Engineer: The target is a Knr4/Smi1-like domain-containing protein from Oscillatoriales, possibly just one domain of it: MNHILIQDSAHHPQLFVWNGAIPANRLQTWLEKRNLKLPNDLIELWEMTGGGELFESETILSPFGDRNLGDDIDSVNELHHTQGMTQEYLLFHIGTGLSAVRLTDGRYVTLSDSYQELSKFLTLADWYRDELRSEYGSRYKLDALLV

The starting nanobody, numbered sequentially along its chain, is: QVQLQESGGGLVQAGGSLRLSCAASGNTVSRYIIGWYRQAPGKERELVASINRAAIINYADSVKGRFTISRDNAKNTVYLQMNSLKPEDTAVYYCAAADYRDYRDVGLSIGAYPYWGQGTQVTVSS

The predicted pose of the binder on its target:
Amino acid sequence: MNHILIQDSAHHPQLFVWNGAIPANRLQTWLEKRNLKLPNDLIELWEMTGGGELFESETILSPFGDRNLGDDIDSVNELHHTQGMTQEYLLFHIGTGLSAVRLTDGRYVTLSDSYQELSKFLTLADWYRDELRSEYGSRYKLDALLV
Amino acid sequence: QVQLQESGGGLVQAGGSLRLSCAASGNTVSRYIIGWYRQAPGKERELVASINRAAIINYADSVKGRFTISRDNAKNTVYLQMNSLKPEDTAVYYCAAADYRDYRDVGLSIGAYPYWGQGTQVTVSS
């Protein structure tokens, strides 16, 4: 569970536009059809939120997204594969950068526009803190005290 | 809130080319799903092409292979390159923008787009 991301979502609902929870059995079927083994914290995030838009500009891609909206994980990954991203990566985030699961070991990585690895994270929480929250935290005053 | 301004319309001979521009101000164009629509006299406004935030593109069947939509984030502008123009392409061309929240609820319909430009006339003569 990515507690910091979920807390930010609860405290700042205008900044997190979620598609809605995905039933666990539906998500499991989606994974099995693709022979995917993904980190548990990403699966839990999808189960809770279904992916969506963060901070008005960052997209968490969805297994059940909309190609025309631009948050469908299958169509976005297909596009990037045609542009040279190798099959070892599954993008789960687009926005200021590209973020993927490296399928060989389940690590989270960020990729350059030429699909070279820039940063590496063990957990989704570390990724969120360093990739997104570091950029948006002060802009949206995410640490402000509740009074 | 985004403001949109079309340009590049005009009179062109059949078989010719035009490039339309949709310049955005007030916000960053890449935050929006952008659609080009056209309306011929006496007809309903119809989708021509769209580009979304992930750069995924759709075209109407009637323009596939002839028209190309693109986005230049540095210039905050979306383009419609129109090649092999036909008299039936004669219309007022509009660009429209919708954000993620607006579009998610309605899809590719005209009702999904709260922001519209004023339009630019394209006339294709034989």

Where does it sit?

Analyst: Against the target's loop from Asp66 to Asp71, nearby strand residues such as Val17 and Glu53, and the helix carrying Ser75. Every structure and binding outcome here is computed rather than measured. The starting design is our first template.

Engineer: What does R53A+Y100K+R104L do?

Analyst: The modelled interaction gets much weaker. In CDR2, Ala53 gives up arginine's salt bridge to target Glu53 and its hydrogen bonds. In CDR3, Lys100 pairs with target Asp71 but covers less surface than tyrosine, while Leu104 only grazes target Leu69 and loses the bond to Trp18's backbone. Their separate effects are unknown.

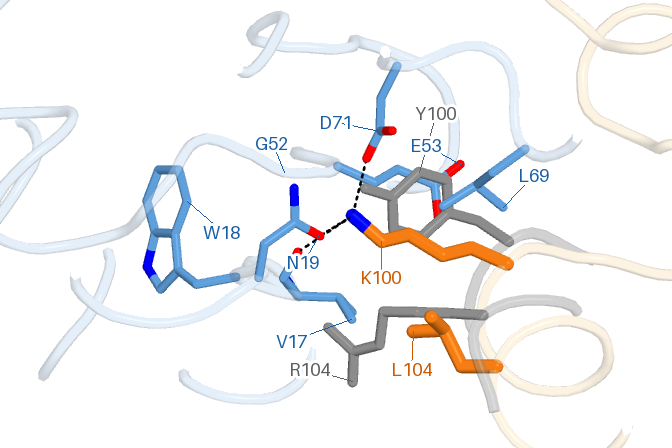
Y100K and R104L near target Val17, Trp18, Leu69 and Asp71, with old side chains gray, new ones orange and target residues blue. In every panel, a dashed line is a polar contact in that particular model; some don't hold up in repeat predictions, and the text doesn't count them.

Engineer: And R53I+Y100H?

Analyst: It is predicted to bind worse. Ile53 trades arginine's polar contacts for packing on target Gly70 and a backbone hydrogen bond with Leu69. His100 still touches target Glu53 and Leu69 but lacks tyrosine's hydrogen bonds to Asn19 and Asp71. The shorter ring may be the cost, though it isn't tested alone.

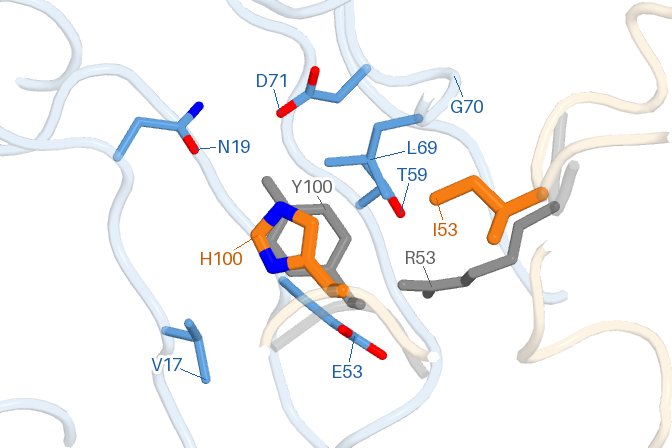
Y100H and R53I beside target Asn19, Glu53, Leu69, Gly70 and Asp71.

Engineer: How does N52Q+R53V+Y103N fare?

Analyst: A large predicted loss, with no reliable pose to inspect. In the template, CDR2's Asn52 hydrogen-bonds to the backbone of target Arg67 and Asn68, and CDR3's Tyr103 lies against Asn68 and Leu69. Lengthening one and shrinking the other could spoil that fit, but position 53 changes too.

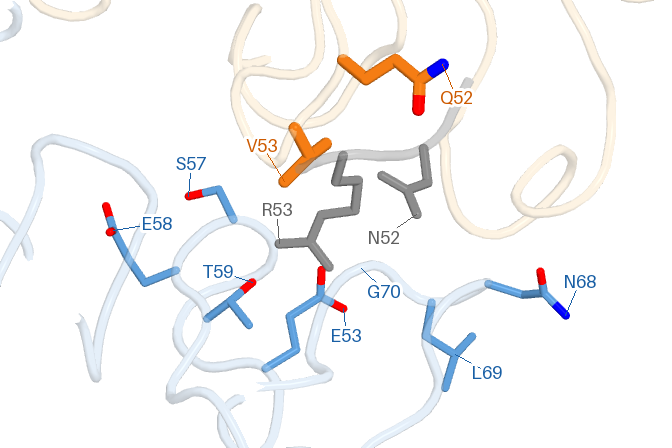
R53V and N52Q near target Glu53, Thr59, Asn68 and Leu69.

Engineer: What about R53L alone?

Analyst: The modelled interaction gets stronger, and this becomes the template. Arginine's salt bridge to target Glu53 and hydrogen bonds to Ser57 and Thr59 disappear. Leu53 instead packs against target Leu69, and their backbones hydrogen-bond; the binder's Ile33 also reaches Leu69. Covering that hydrophobic side chain apparently outweighs the polar contacts.

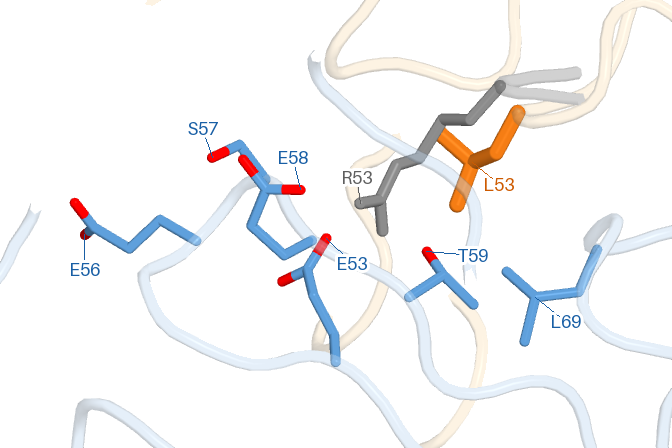
R53L with target Glu53, Ser57, Thr59 and Leu69.

Engineer: What happens with Y100I+L108G?

Analyst: It is predicted to bind much worse, and its placement is uncertain. Isoleucine has neither the broad ring nor the hydroxyl of Tyr100, which spans target Val17, Gly52, Glu53, Leu69 and Asp71. Glycine removes the CDR3 side chain resting on target Asn68. Either could matter.

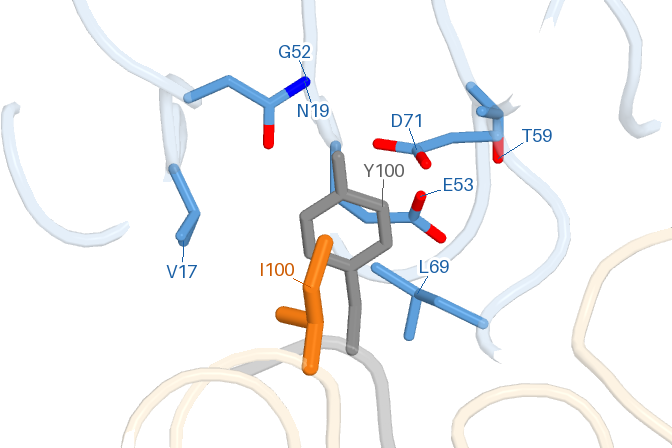
Y100I among target Val17, Asn19, Glu53, Leu69 and Asp71.

Engineer: And N52L+Y100K+R104Y?

Analyst: The predicted loss is large, and no dependable pose emerges. All the replaced residues donate hydrogen bonds in the template: Asn52 to target Arg67's backbone, Tyr100 to Asn19 and Asp71, Arg104 to Asn19 and Trp18's backbone. The new side chains may be unable to reproduce that geometry.

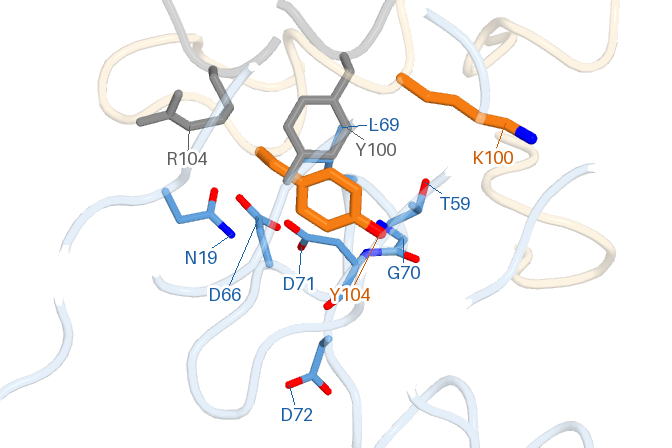
Y100K and R104Y in an overlay with target Asn19, Leu69 and Asp71.

Engineer: What does N52Y do by itself?

Analyst: It is predicted to be very harmful, leaving no trustworthy pose. Asn52 nestles against target Asn68, Leu69 and Gly70 while bonding to the loop's backbone. I infer that this spot suits a compact polar group and has little room for a ring.

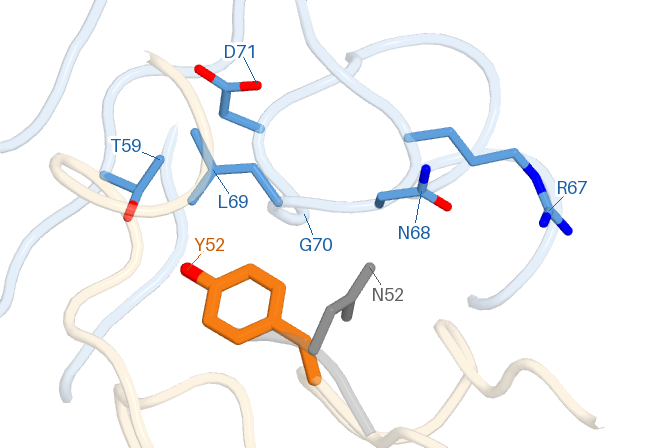
N52Y in an overlay with target Arg67, Asn68, Leu69 and Gly70.

Engineer: How about Y103Q?

Analyst: The modelled interaction weakens. Tyr103 covers target Asp66, Asn68 and Leu69, whereas glutamine retains only Leu69. The binder's Leu53 also loses its hold on Leu69, although hydrogen bonds to target Asn68 appear elsewhere. The flat ring may help seat the whole loop.

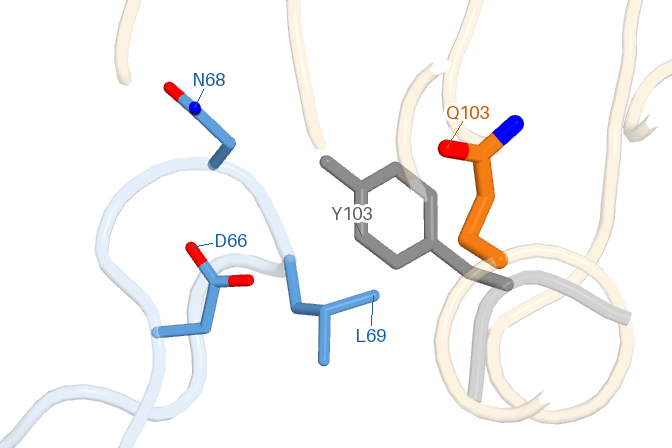
Y103Q beside target Asp66, Asn68 and Leu69.

Engineer: And R104L on its own?

Analyst: A large predicted loss. The nanobody adopts a different pose, with Leu104 against target Arg67 and Leu79. Leucine's side chain cannot replace arginine's hydrogen bonds to target Trp18 and Asn19, which suggests that they help fix the binder's orientation.

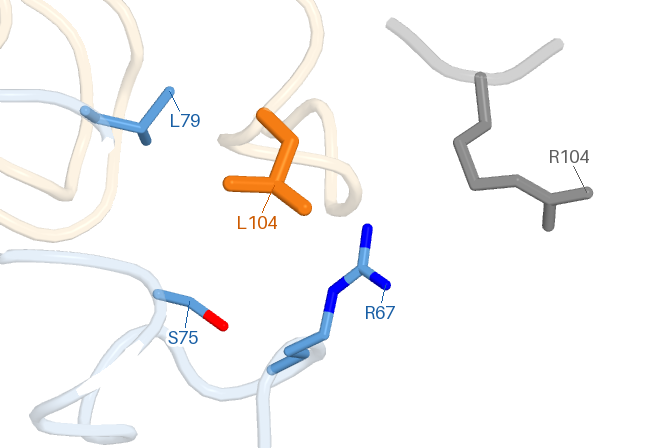
R104L in an overlay with target Arg67, Ser75 and Leu79.

Engineer: What comes of A54G+N58V+R104T?

Analyst: Predicted binding is far worse, with no convincing placement. In CDR2, glycine removes the methyl that rests on target Gly70, while Asn58 had only brushed target Asn68. Threonine is probably too short for Arg104's hydrogen bonds, though the blame can't be divided.

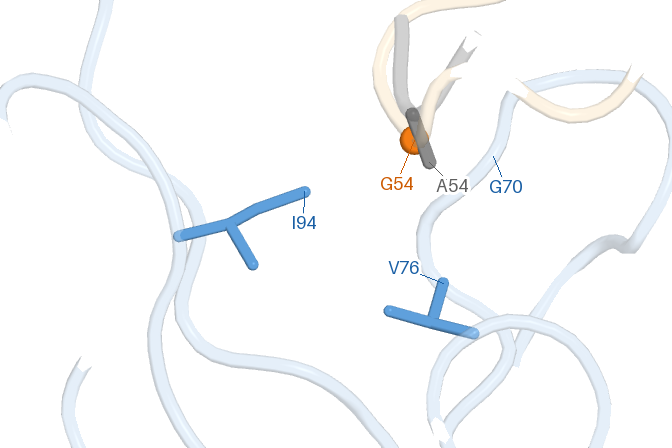
A54G near target Gly70, Val76 and Ile94.

Engineer: What about R31Y+I33N in CDR1?

Analyst: The modelled interaction becomes far weaker, and the pose is unresolved. In the template, Arg31 lies against target Glu56 and bonds to its backbone, and Ile33 touches Leu69. Losing a positive charge near an acid, or putting an amide beside leucine, might each contribute.

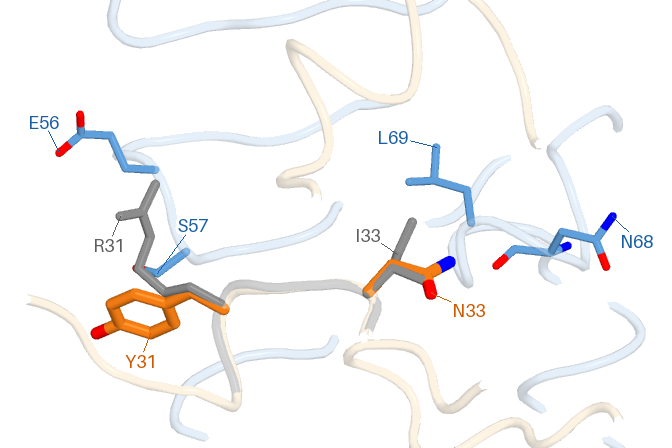
R31Y and I33N in an overlay with target Glu56, Ser57, Asn68 and Leu69.

Engineer: And A54V+I56D+L108Y?

Analyst: It is predicted to bind much worse. Val54 adds target Ile94 to its Gly70 contact, and Tyr108 stays on Asn68. Asp56 forms a salt bridge with target Arg67 but abandons isoleucine's packing on Ser75 and Val76, and the binder's Arg31 leaves target Glu56. The new charge pair may be poor compensation for that packing.

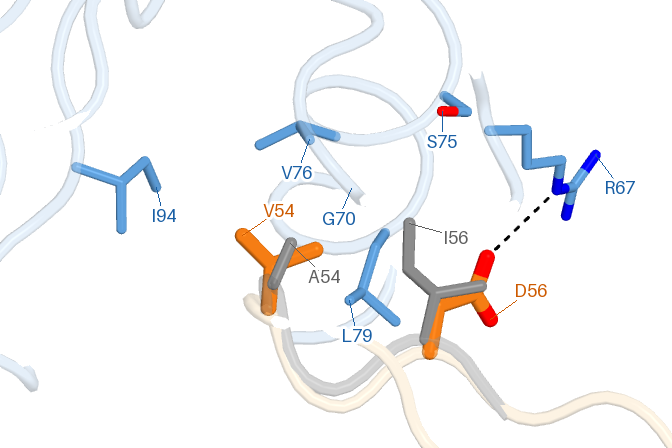
A54V and I56D near target Arg67, Gly70, Ser75, Val76 and Ile94.

Engineer: How does N52Y+A54T+Y100S do?

Analyst: Another large predicted loss, without a credible pose. N52Y does that alone, so this says little about enlarging Ala54 beside target Gly70, or about swapping Tyr100's broad ring for a small serine.

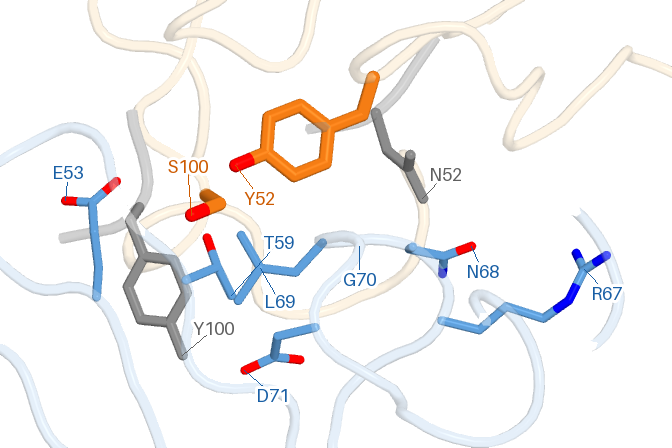
Y100S and N52Y in an overlay with target Glu53, Arg67, Leu69 and Asp71.

Engineer: What of Y103K+L108I?

Analyst: The pair is predicted to be strongly harmful. Ile108 keeps leucine's contact with target Asn68. Lys103, like glutamine earlier, touches only target Leu69, and the binder's Asn52 stops packing on Asn68. Losing the ring is the likelier cause, since lysine doesn't pair with nearby target Asp66.

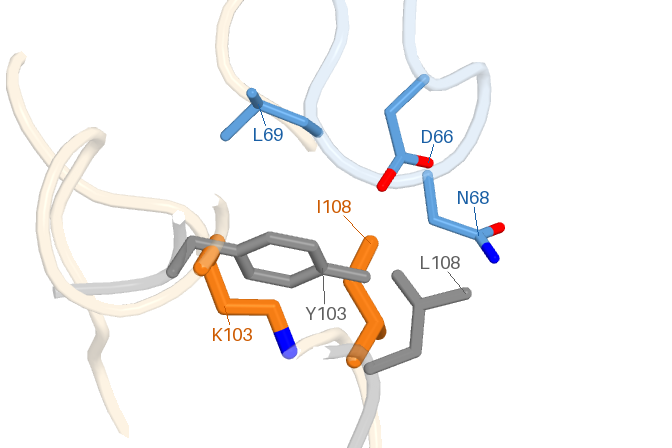
Y103K and L108I beside target Asp66, Asn68 and Leu69.

Engineer: And R31Y+R101Q+R104M?

Analyst: The modelled interaction gets much weaker, with no settled pose. This removes the arginines that hydrogen-bond to the backbone of target Glu56, Gln14 and Trp18, respectively. Methionine cannot donate such a bond from its side chain, but the other replacements may matter too.

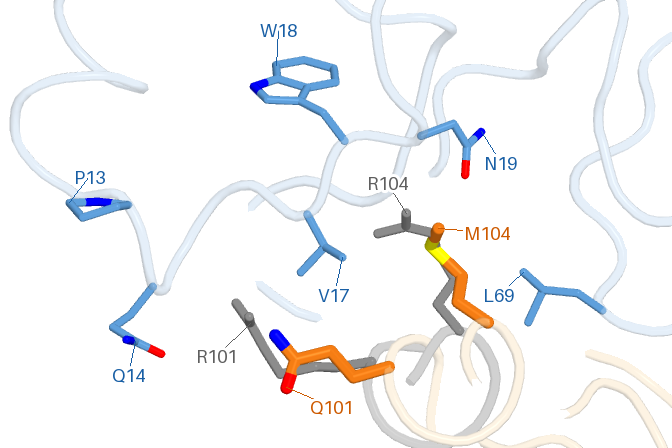
R104M and R101Q in an overlay with target Gln14, Val17, Trp18 and Asn19.

Engineer: What does I33L+D102S do?

Analyst: It brings a predicted gain and becomes the template. Leu33 leaves target Leu69 and only skims Asn68, while CDR3 position 102 has no lasting target contact before or after. The binder's Ile56 reaches target Leu79, but Arg31 loses target Glu56 and sits near the like-charged Arg139. These contacts don't explain the gain.

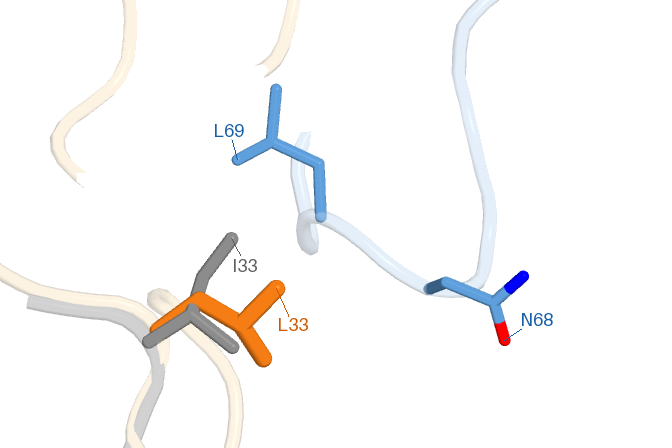
I33L near target Asn68 and Leu69.

Engineer: And L53I+D99T+G111D?

Analyst: This variant is predicted to bind better and becomes the template. Ile53 keeps the packing and backbone bond with target Leu69, and adds Thr59 and Gly70. The binder's Asn52 regains its hold on target Asn68, while Ile56 leaves Leu79. CDR3 positions 99 and 111 make no consistent target contact. Isoleucine's branching may fit better, but indirect effects from the other replacements remain possible.

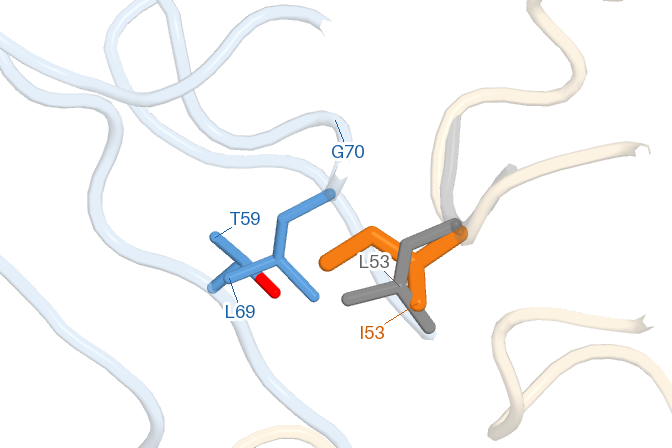
L53I against target Thr59, Leu69 and Gly70.

Engineer: What happens with I56V+R104L+L108V?

Analyst: The predicted loss is large, and the pose can't be trusted. The valines shorten side chains that touch target Ser75, Val76 and Asn68. Leu104 removes arginine's hydrogen bond to target Asn19 and may suffice, given its effect alone on an earlier template.

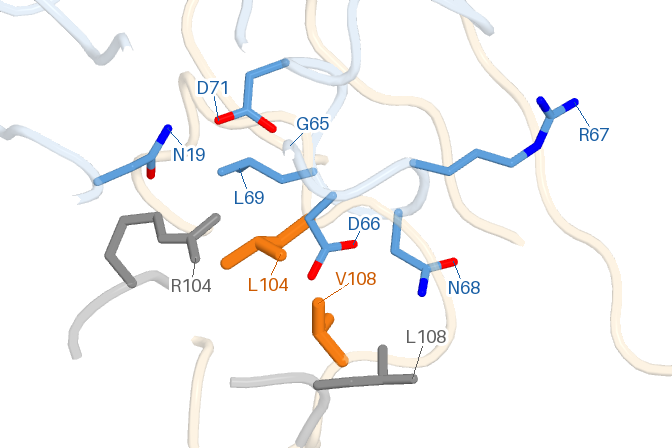
R104L and L108V in an overlay with target Asn19, Asn68 and Leu69.

Engineer: Which design comes out best overall?

Analyst: The one carrying I33L+R53I+D99T+D102S+G111D relative to the start. It is predicted to bind far better than the starting nanobody, and its interface is modelled with confidence: QVQLQESGGGLVQAGGSLRLSCAASGNTVSRYLIGWYRQAPGKERELVASINIAAIINYADSVKGRFTISRDNAKNTVYLQMNSLKPEDTAVYYCAAATYRSYRDVGLSIDAYPYWGQGTQVTVSS

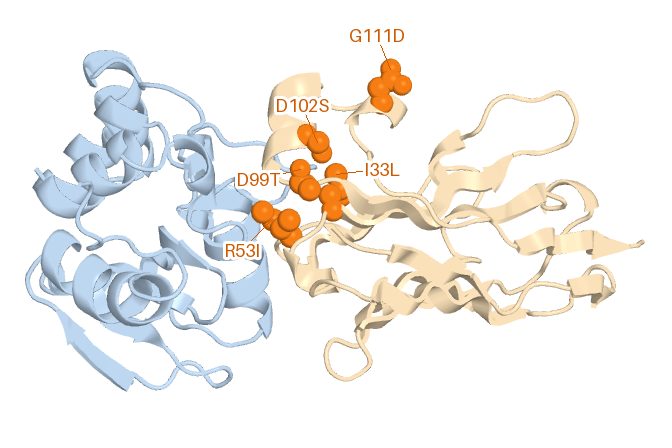
The whole final complex, with the target pale blue, the binder pale orange and side chains that differ from the start as orange spheres.

Engineer: So what does this target want from a binder?

Analyst: The predictions favor surrounding target Leu69 while hydrogen-bonding to its loop's backbone. On the binder, that means compact, polar Asn52, aliphatic leucine or isoleucine at 53, and a tyrosine ring at 103. Long, hydrogen-bonding Arg104 reaches target Asn19 and appears to steady the pose. Single replacements support each of these.

They also favor keeping Tyr100, which combines broad packing with bonds to target Asn19 and Asp71, along with hydrophobic Ile56 against the helix and Leu108 against Asn68, though these are only changed in combinations.

The predictions argue against a bulky ring at 52, a flexible polar chain at 103, or leucine at 104. They also caution against trading packing for charge pairs: the variants with new salt bridges at 56 or 100 are predicted to bind worse, while exchanging the one at 53 for hydrophobic contact brings a predicted gain.